# Fitting an antibody Fv to a nuclear transport factor 2 family protein

The surface covered by our antibody ran from two helical segments, across their neighbouring loops, and onto adjacent strands. It mixed hydrophobic patches with polar and charged side chains, and it belonged to a nuclear transport factor 2 family protein from Actinomycetota.

The target: MGPIASERDPRITVDAMLQAVNEHQLEKLAASFDADYVNETPSHPERSFRGNAQVKKNWAQIFASIPDVTARVVSSVVDGERAWVELEMSGSKIDGASFLMRGVVIFAVGEDVIRSARFYLEPVEETSGDVDAAVNRVIRSSDRDT

The starting design: VH: DVQLQESGPSLVKPSQTLSLTCSVTGDSVTNGLWSWIRKFPGNRLEYMGFVNYAGRAYYNPSLKSRISITRDTSKNQYYLDLNSVTTEDTATYYCANGLMSYWGQGTLVTVSA VL: DIVLTQSPATLSVTPGNSVSLSCRASQSVIWKLHWYQQKSHESPRLLIKYTSELNSGIPSRFSGSGSGTDFTLSINSVETEDFGMYFCQQIHKLSRTFGGGTKLEIK

Predicted starting complex, target first:
Amino acid sequence: MGPIASERDPRITVDAMLQAVNEHQLEKLAASFDADYVNETPSHPERSFRGNAQVKKNWAQIFASIPDVTARVVSSVVDGERAWVELEMSGSKIDGASFLMRGVVIFAVGEDVIRSARFYLEPVEETSGDVDAAVNRVIRSSDRDT
Amino acid sequence: DVQLQESGPSLVKPSQTLSLTCSVTGDSVTNGLWSWIRKFPGNRLEYMGFVNYAGRAYYNPSLKSRISITRDTSKNQYYLDLNSVTTEDTATYYCANGLMSYWGQGTLVTVSA
Amino acid sequence: DIVLTQSPATLSVTPGNSVSLSCRASQSVIWKLHWYQQKSHESPRLLIKYTSELNSGIPSRFSGSGSGTDFTLSINSVETEDFGMYFCQQIHKLSRTFGGGTKLEIK
Repeated sequence: MGPIASERDPRITVDAMLQAVNEHQLEKLAASFDADYVNETPSHPERSFRGNAQVKKNWAQIFASIPDVTARVVSSVVDGERAWVELEMSGSKIDGASFLMRGVVIFAVGEDVIRSARFYLEPVEETSGDVDAAVNRVIRSSDRDT
Repeated sequence: DVQLQESGPSLVKPSQTLSLTCSVTGDSVTNGLWSWIRKFPGNRLEYMGFVNYAGRAYYNPSLKSRISITRDTSKNQYYLDLNSVTTEDTATYYCANGLMSYWGQGTLVTVSA
Repeated sequence: DIVLTQSPATLSVTPGNSVSLSCRASQSVIWKLHWYQQKSHESPRLLIKYTSELNSGIPSRFSGSGSGTDFTLSINSVETEDFGMYFCQQIHKLSRTFGGGTKLEIK
């Protein structure tokens, strides 16, 4: 019996998509995603969308604004058809400002296309205070701010 | 397979504009980034700039306003114009794709009175 | 801008031995460094992309390592076809600066 299609390593498809990102090949990048692709951003639900047409639109804007943007896999693990991929994305905006994002994306892959993903990527805040300051911001009430 | 080929004059006079063409086969200039690089006598390489999928160009700051990189999508070509050349612009000029995994053969351009 | 300093300028080696070529950046390029080979009368050939990723068709005796400002190209068991110039390039900034090169020659 031949291998079951769902047992292919999903990172092969994700790595091909990331190569298209790094080569700024917008058509190949968009084609890595299913026509009915589902994009979830659980920490920012209003940013969720469907379809690879929106993927193409989003990345066209990113490439225009950050002409040297590239992505790197920091680490990844496979869970069935899903790839949990820790990513770093970086570049320079056309106004000279740095662009740096880090986080995890969980890609679901089927038949050599990305069918859905959950994005947990955030901008890196390099000067936002230490861990004590961060915890204080999370736990304090607005009454204490006055 | 992607193939790139430079074409243009081999001799340019000082103060003139150096103009080169890169013809691309096996991929579209509307996909990815398309670069110009030059190699000076003495084996020094300089990245000059690129044009992206949308036709917007980005340049090495060292070349400032002397450089223009443009494209013609109907011919699947992109171009280098380098203004106000001097003998210091004598070099072998290469075109290459964005990751520079595919390079043209290079064309020697001499700037001489 | 970012200056890449390659050392040594010339490296003489007997085929079969292993070598390491150094590239040092004047400021961090994180992981955005490429390595190229150029033989006489040929165009540059991409060997290693993004510090350590072997380009398609490149023999596995080539490898890359490093991060930040210090990078190394390693050639395990040098072959006669490996002699030529080697360049590093940063792609972190738009200048996309090349190093000055290392000449690998037969001892």

Every structure and outcome here came from a computer's prediction of the interface, and none from a laboratory measurement. HC and LC mark the binder's heavy and light chains, numbered sequentially along each, and unmarked residues belong to the target. Each trial was compared with the parent, the best design up to that point.

At the outset, the heavy chain covered the target around His24, Phe63 and Pro67, while the light chain reached the strands at Thr70, Arg72, Glu88 and Ser90.

## 1. HC Gly32Ala

In our computational screen, HC Gly32Ala was predicted to weaken binding. The glycine, in CDR-H1, had made a backbone-to-backbone hydrogen bond with target His24. With alanine, the complex could not be placed reliably. Perhaps the loop needed glycine's small size or backbone freedom. We kept the parent.

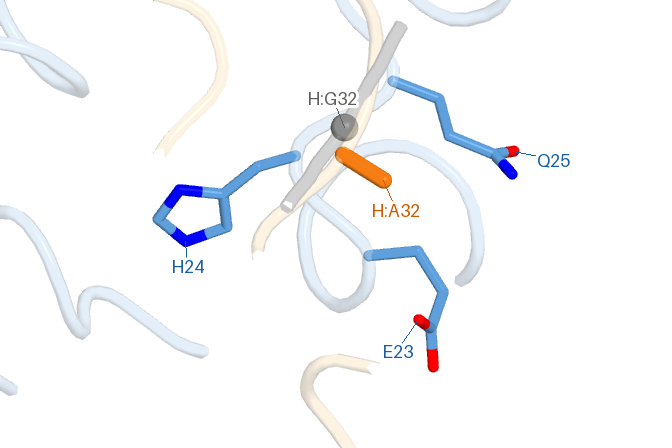
HC Gly32Ala near target Glu23, His24 and Gln25, with the old residue in gray, the new in orange and the target's in blue. Throughout, dashed lines are the polar contacts of just the one model drawn; the text follows the consensus of the predictions, so the two can differ.

## 2. HC Tyr58His, HC Leu99Phe and LC Tyr50Arg

When HC Tyr58His, HC Leu99Phe and LC Tyr50Arg were introduced, modelled binding weakened. HC Tyr58, in CDR-H2, had hydrogen-bonded to the Ala64 backbone and rested against Pro67 and Ile94. HC Leu99, in CDR-H3, had leaned on Glu23, and LC Tyr50, in CDR-L2, on Asn22. The new arrangement was uncertain, and we dropped the set without being able to blame any single swap.

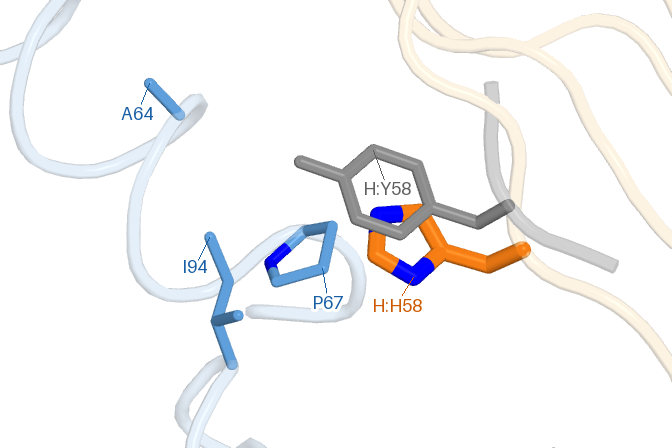
HC Tyr58His with target Ala64, Pro67 and Ile94.

## 3. HC Thr30Ser

Consider HC Thr30Ser. Relative to the parent, predicted affinity was raised. The swap removed a methyl group from CDR-H1, but neither residue engaged the target consistently, so the contacts did not explain the gain. We carried the serine forward.

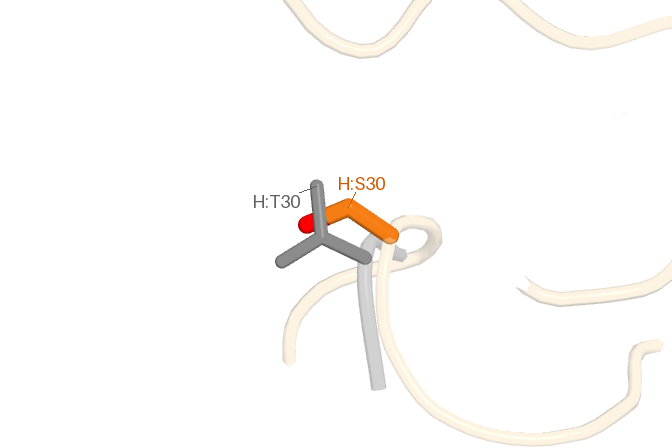
HC Thr30Ser, with no target residue close enough to draw.

## 4. LC Ile30Val

In our screen, LC Ile30Val was predicted to weaken binding sharply. The isoleucine, in CDR-L1, had only grazed Glu88 and Ser90, yet losing one carbon left no dependable model of the complex. It may have braced its neighbours, LC Trp31 and LC Lys32, which both hydrogen-bonded to the target's strands. Isoleucine stayed.

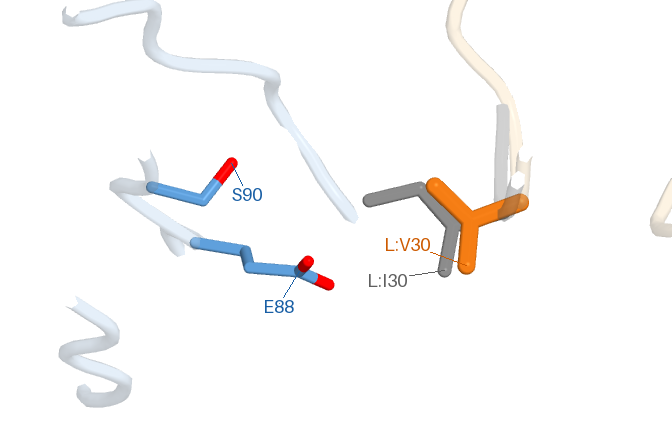
LC Ile30Val with target Glu88 and Ser90.

## 5. HC Leu33His

When HC Leu33His went into the binder, computed binding became far weaker. The leucine, in CDR-H1, had lain against target His24. The histidine variant had no trustworthy placement, so we could only suspect that a rigid ring fitted this spot poorly. The parent stood.

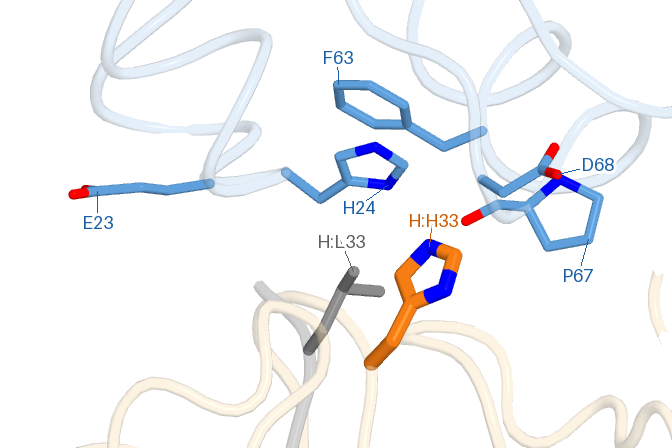
HC Leu33His with target Glu23, His24, Phe63, Pro67 and Asp68.

## 6. HC Phe50Leu, LC Lys49His and LC Leu94Arg

Take HC Phe50Leu, LC Lys49His and LC Leu94Arg together. Predicted affinity fell far below the parent's. HC Phe50, in CDR-H2, had covered Pro67, the framework residue LC Lys49 had brushed Gln19, and LC Leu94, in CDR-L3, had sat against Asp68.

Arginine beside an aspartate might have promised a salt bridge, but no reliable structure emerged to show one. Lost hydrophobic packing was one possible cause of the drop. We kept none of these swaps.

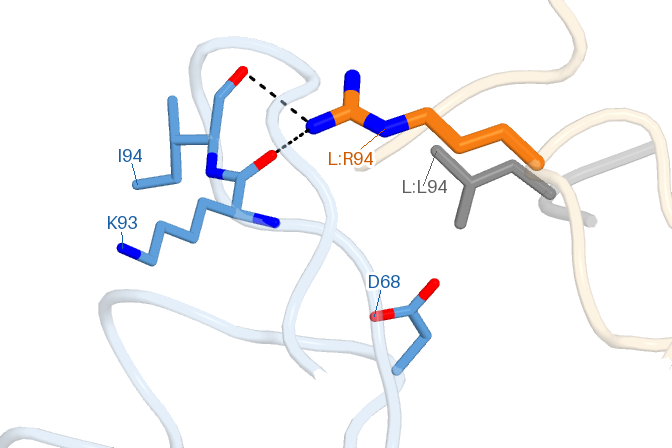
LC Leu94Arg with target Asp68, Lys93 and Ile94.

## 7. HC Leu33Gln, HC Tyr58Phe and HC Leu99Val

In our screen, HC Leu33Gln, HC Tyr58Phe and HC Leu99Val were together predicted to strengthen binding. HC Gln33 preserved the packing against His24 and added hydrogen bonds to that residue and to the Pro67 backbone. HC Phe58 rested on Pro67, as the tyrosine had in this parent, and HC Val99 still met Glu23.

Glutamine's amide can both donate and accept hydrogen bonds, which made it an attractive explanation, but its effect was not isolated. All three swaps entered the parent.

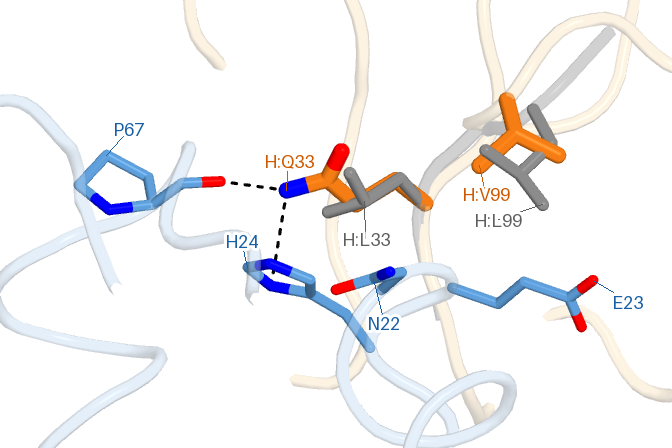
HC Leu33Gln and HC Leu99Val with target Asn22, Glu23, His24 and Pro67.

## 8. HC Arg56Gln

With HC Arg56Gln introduced, binding was expected to improve. The arginine, in CDR-H2, had skimmed Ala64 and Ile94. Glutamine settled against Ala64, and nearby HC Phe58 gained contact with Ile94. A shorter, uncharged side chain plausibly suited this nonpolar patch better, and we kept it.

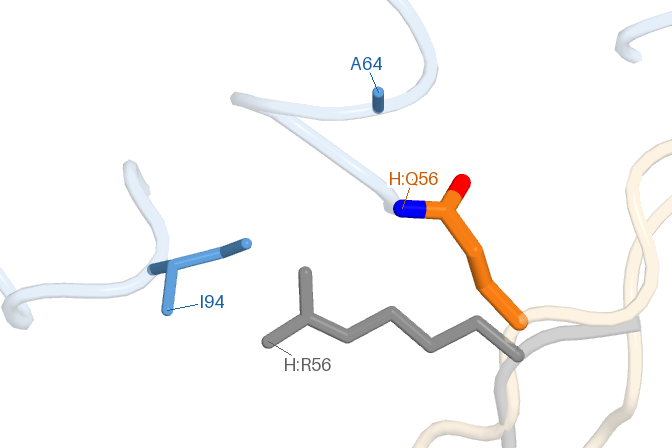
HC Arg56Gln with target Ala64 and Ile94.

## 9. LC Ser52Asp, LC Ile91Ser and LC His92Gly

Consider LC Ser52Asp, LC Ile91Ser and LC His92Gly. Computed affinity rose above the parent's. In CDR-L2, where serine had lacked a stable partner, LC Asp52 formed a salt bridge with target Arg72. In CDR-L3, LC position 91 made no lasting contact before or after, while LC Gly92 retained the histidine's faint touch on target Ser92 and lost that on Asp68.

The charge pair was the most visible candidate, although the smaller CDR-L3 residues could also have helped. All three went forward.

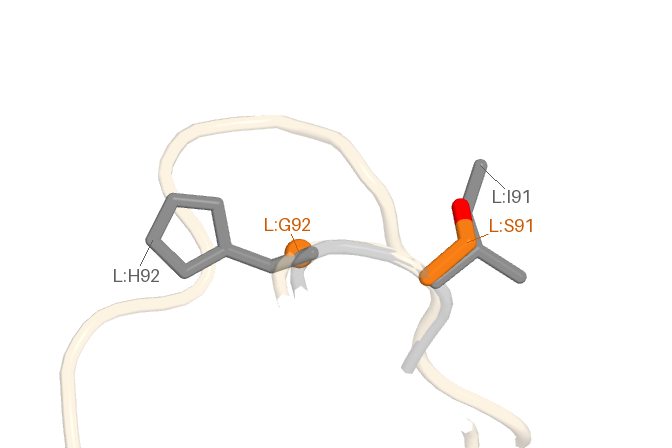
LC His92Gly and LC Ile91Ser, with no target residue near enough to show.

## 10. HC Asn52Ser

Our screen predicted that HC Asn52Ser would strengthen binding. The asparagine, in CDR-H2, had no persistent target contact, whereas serine just reached Pro67. Elsewhere, HC Ala54 replaced HC Gln56 against Ala64, and LC Trp31 gained packing on Glu88.

HC Gln33 lost its hydrogen bonds to His24 and Pro67, so the design improved without them. The smaller serine may have let the interface reseat, and it joined the parent.

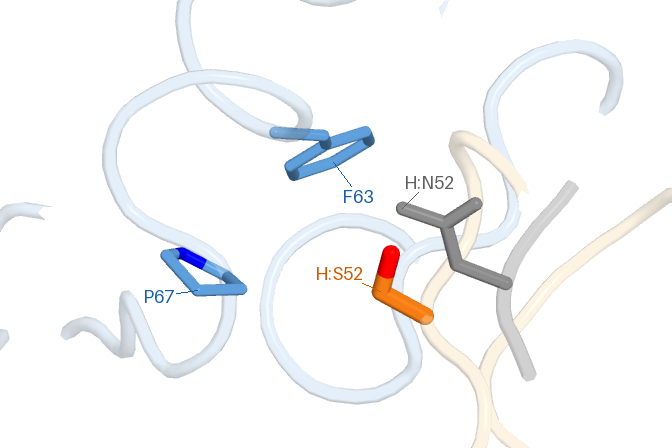
HC Asn52Ser with target Phe63 and Pro67.

## 11. HC Gly32Leu

Once HC Gly32Leu was introduced, predicted binding weakened. Leucine pressed against Gln25, but the backbone hydrogen bond to His24 disappeared, as did the bond from HC Asp27 to Gln25. HC Gln33 regained its hydrogen bonds and HC Phe50 its contact with Pro67, apparently without making up the loss. As with alanine, a side chain here seemed to disturb the loop, so glycine remained.

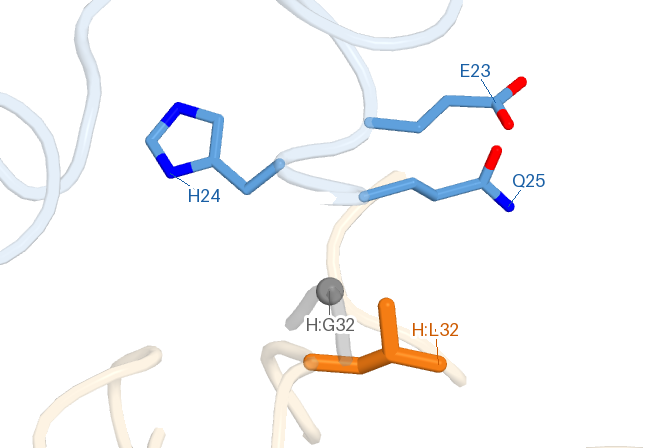
HC Gly32Leu with target Glu23, His24 and Gln25.

## 12. HC Met100Gly

Now take HC Met100Gly. Modelled affinity was neither clearly raised nor lowered. Neither residue at this CDR-H3 position held onto the target. HC Gln33 and HC Val99 lost their packing on His24 and Glu23, respectively, while LC Lys32 gained a hydrogen bond to the Asp68 backbone. These shifts may have cancelled out, and we retained methionine.

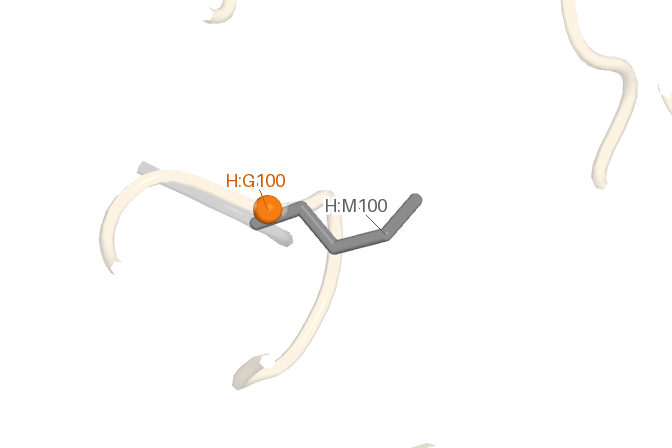
HC Met100Gly, with no target residue within drawing range.

## 13. HC Ala57Gly

In our screen, HC Ala57Gly was predicted to leave binding essentially unchanged. This CDR-H2 position had no regular partner on the target with or without its methyl group, which suggested that the group mattered little. The parent kept alanine.

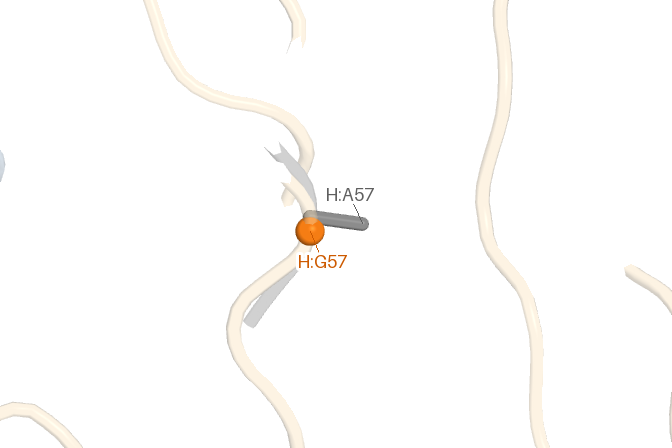
HC Ala57Gly, with no target residue close enough to appear.

## 14. LC Thr51Ala

With LC Thr51Ala in the binder, binding was expected to stay about the same. The threonine, in CDR-L2, had made glancing contact with Arg72, which alanine gave up. That touch seemed dispensable, but with nothing gained, threonine stayed.

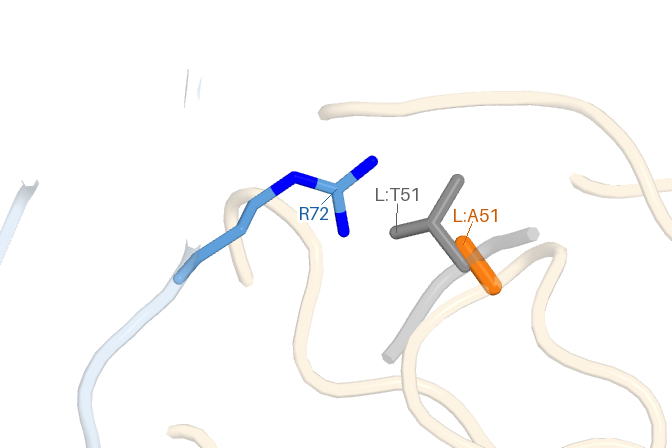
LC Thr51Ala with target Arg72.

## 15. HC Gly32Asn, HC Ser52Glu and LC Leu94Ile

Consider HC Gly32Asn, HC Ser52Glu and LC Leu94Ile. Relative to the parent, predicted affinity was lowered. HC Asn32 exchanged the backbone bond with His24 for marginal contacts along Glu23, His24 and Gln25, and HC Glu52 lost the serine's touch on Pro67. HC Asp27 also lost its bond to Gln25, and HC Ala54 its packing on Ala64.

LC Ile94 maintained packing on Pro67, Asp68 and Ser92 and added a hydrogen bond from its backbone to Asp68. The HC Gln33 hydrogen bonds and the HC Phe50 contact with Pro67 returned. The resemblance to HC Gly32Leu pointed toward the missing glycine, though the other swaps may have contributed. We kept the parent.

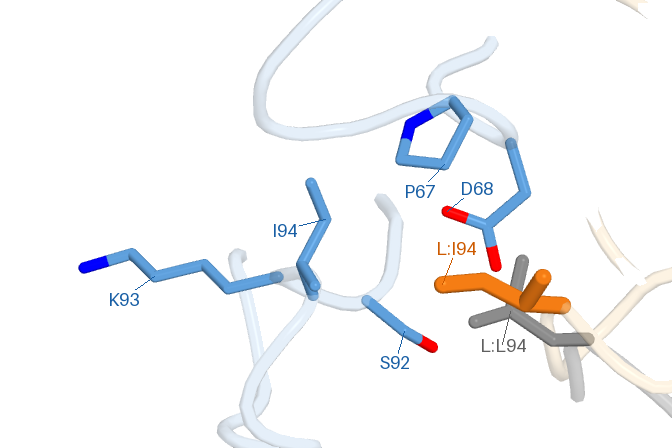
LC Leu94Ile with target Pro67, Asp68, Ser92, Lys93 and Ile94.

## The best design and what the predictions favored

The best design came from trial 10. It had a confidently modelled interface and was predicted to bind far better than the start. Its HC carried Thr30Ser, Leu33Gln, Asn52Ser, Arg56Gln, Tyr58Phe and Leu99Val, and its LC carried Ser52Asp, Ile91Ser and His92Gly.

The final design: VH: DVQLQESGPSLVKPSQTLSLTCSVTGDSVSNGQWSWIRKFPGNRLEYMGFVSYAGQAFYNPSLKSRISITRDTSKNQYYLDLNSVTTEDTATYYCANGVMSYWGQGTLVTVSA VL: DIVLTQSPATLSVTPGNSVSLSCRASQSVIWKLHWYQQKSHESPRLLIKYTDELNSGIPSRFSGSGSGTDFTLSINSVETEDFGMYFCQQSGKLSRTFGGGTKLEIK

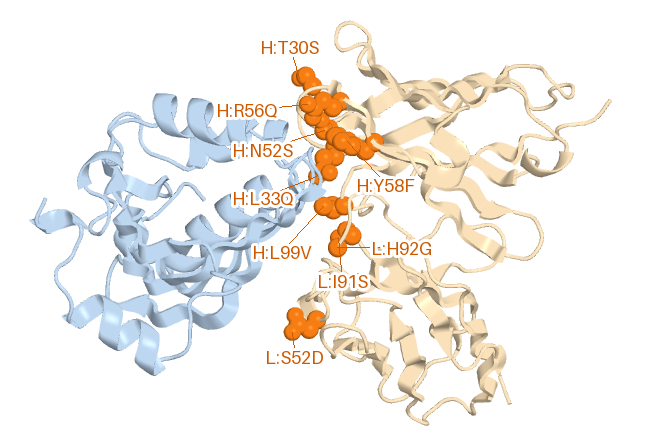
The final complex, with the target pale blue, the binder pale orange and side chains that differ from the start as orange spheres.

So what did this target want? Along Glu23, His24 and Gln25, the predictions favored a close backbone approach by HC Gly32, a hydrogen bond from HC Asp27, and packing by the flexible HC Gln33 and the compact HC Val99. Around Phe63, Ala64 and Pro67, they favored aromatic HC Tyr53 and HC Phe58 and aliphatic HC Ala54 and LC Leu94, with a small residue at HC 52 and a neutral one at HC 56.

On the strands, the favored design offered the rings of LC Trp31 and LC Tyr50, hydrogen bonds from LC Lys32 to Thr70 and Ser90, and the negative charge of LC Asp52 opposite Arg72. These roles were read from contacts and were never tested singly.

The predictions argued most directly against adding a side chain at HC 32, putting histidine at HC 33, or shortening LC Ile30 to valine. They also counselled against judging a swap by its contacts alone, since a residue that hardly reached the target could matter greatly, and a design could shed hydrogen bonds and still improve.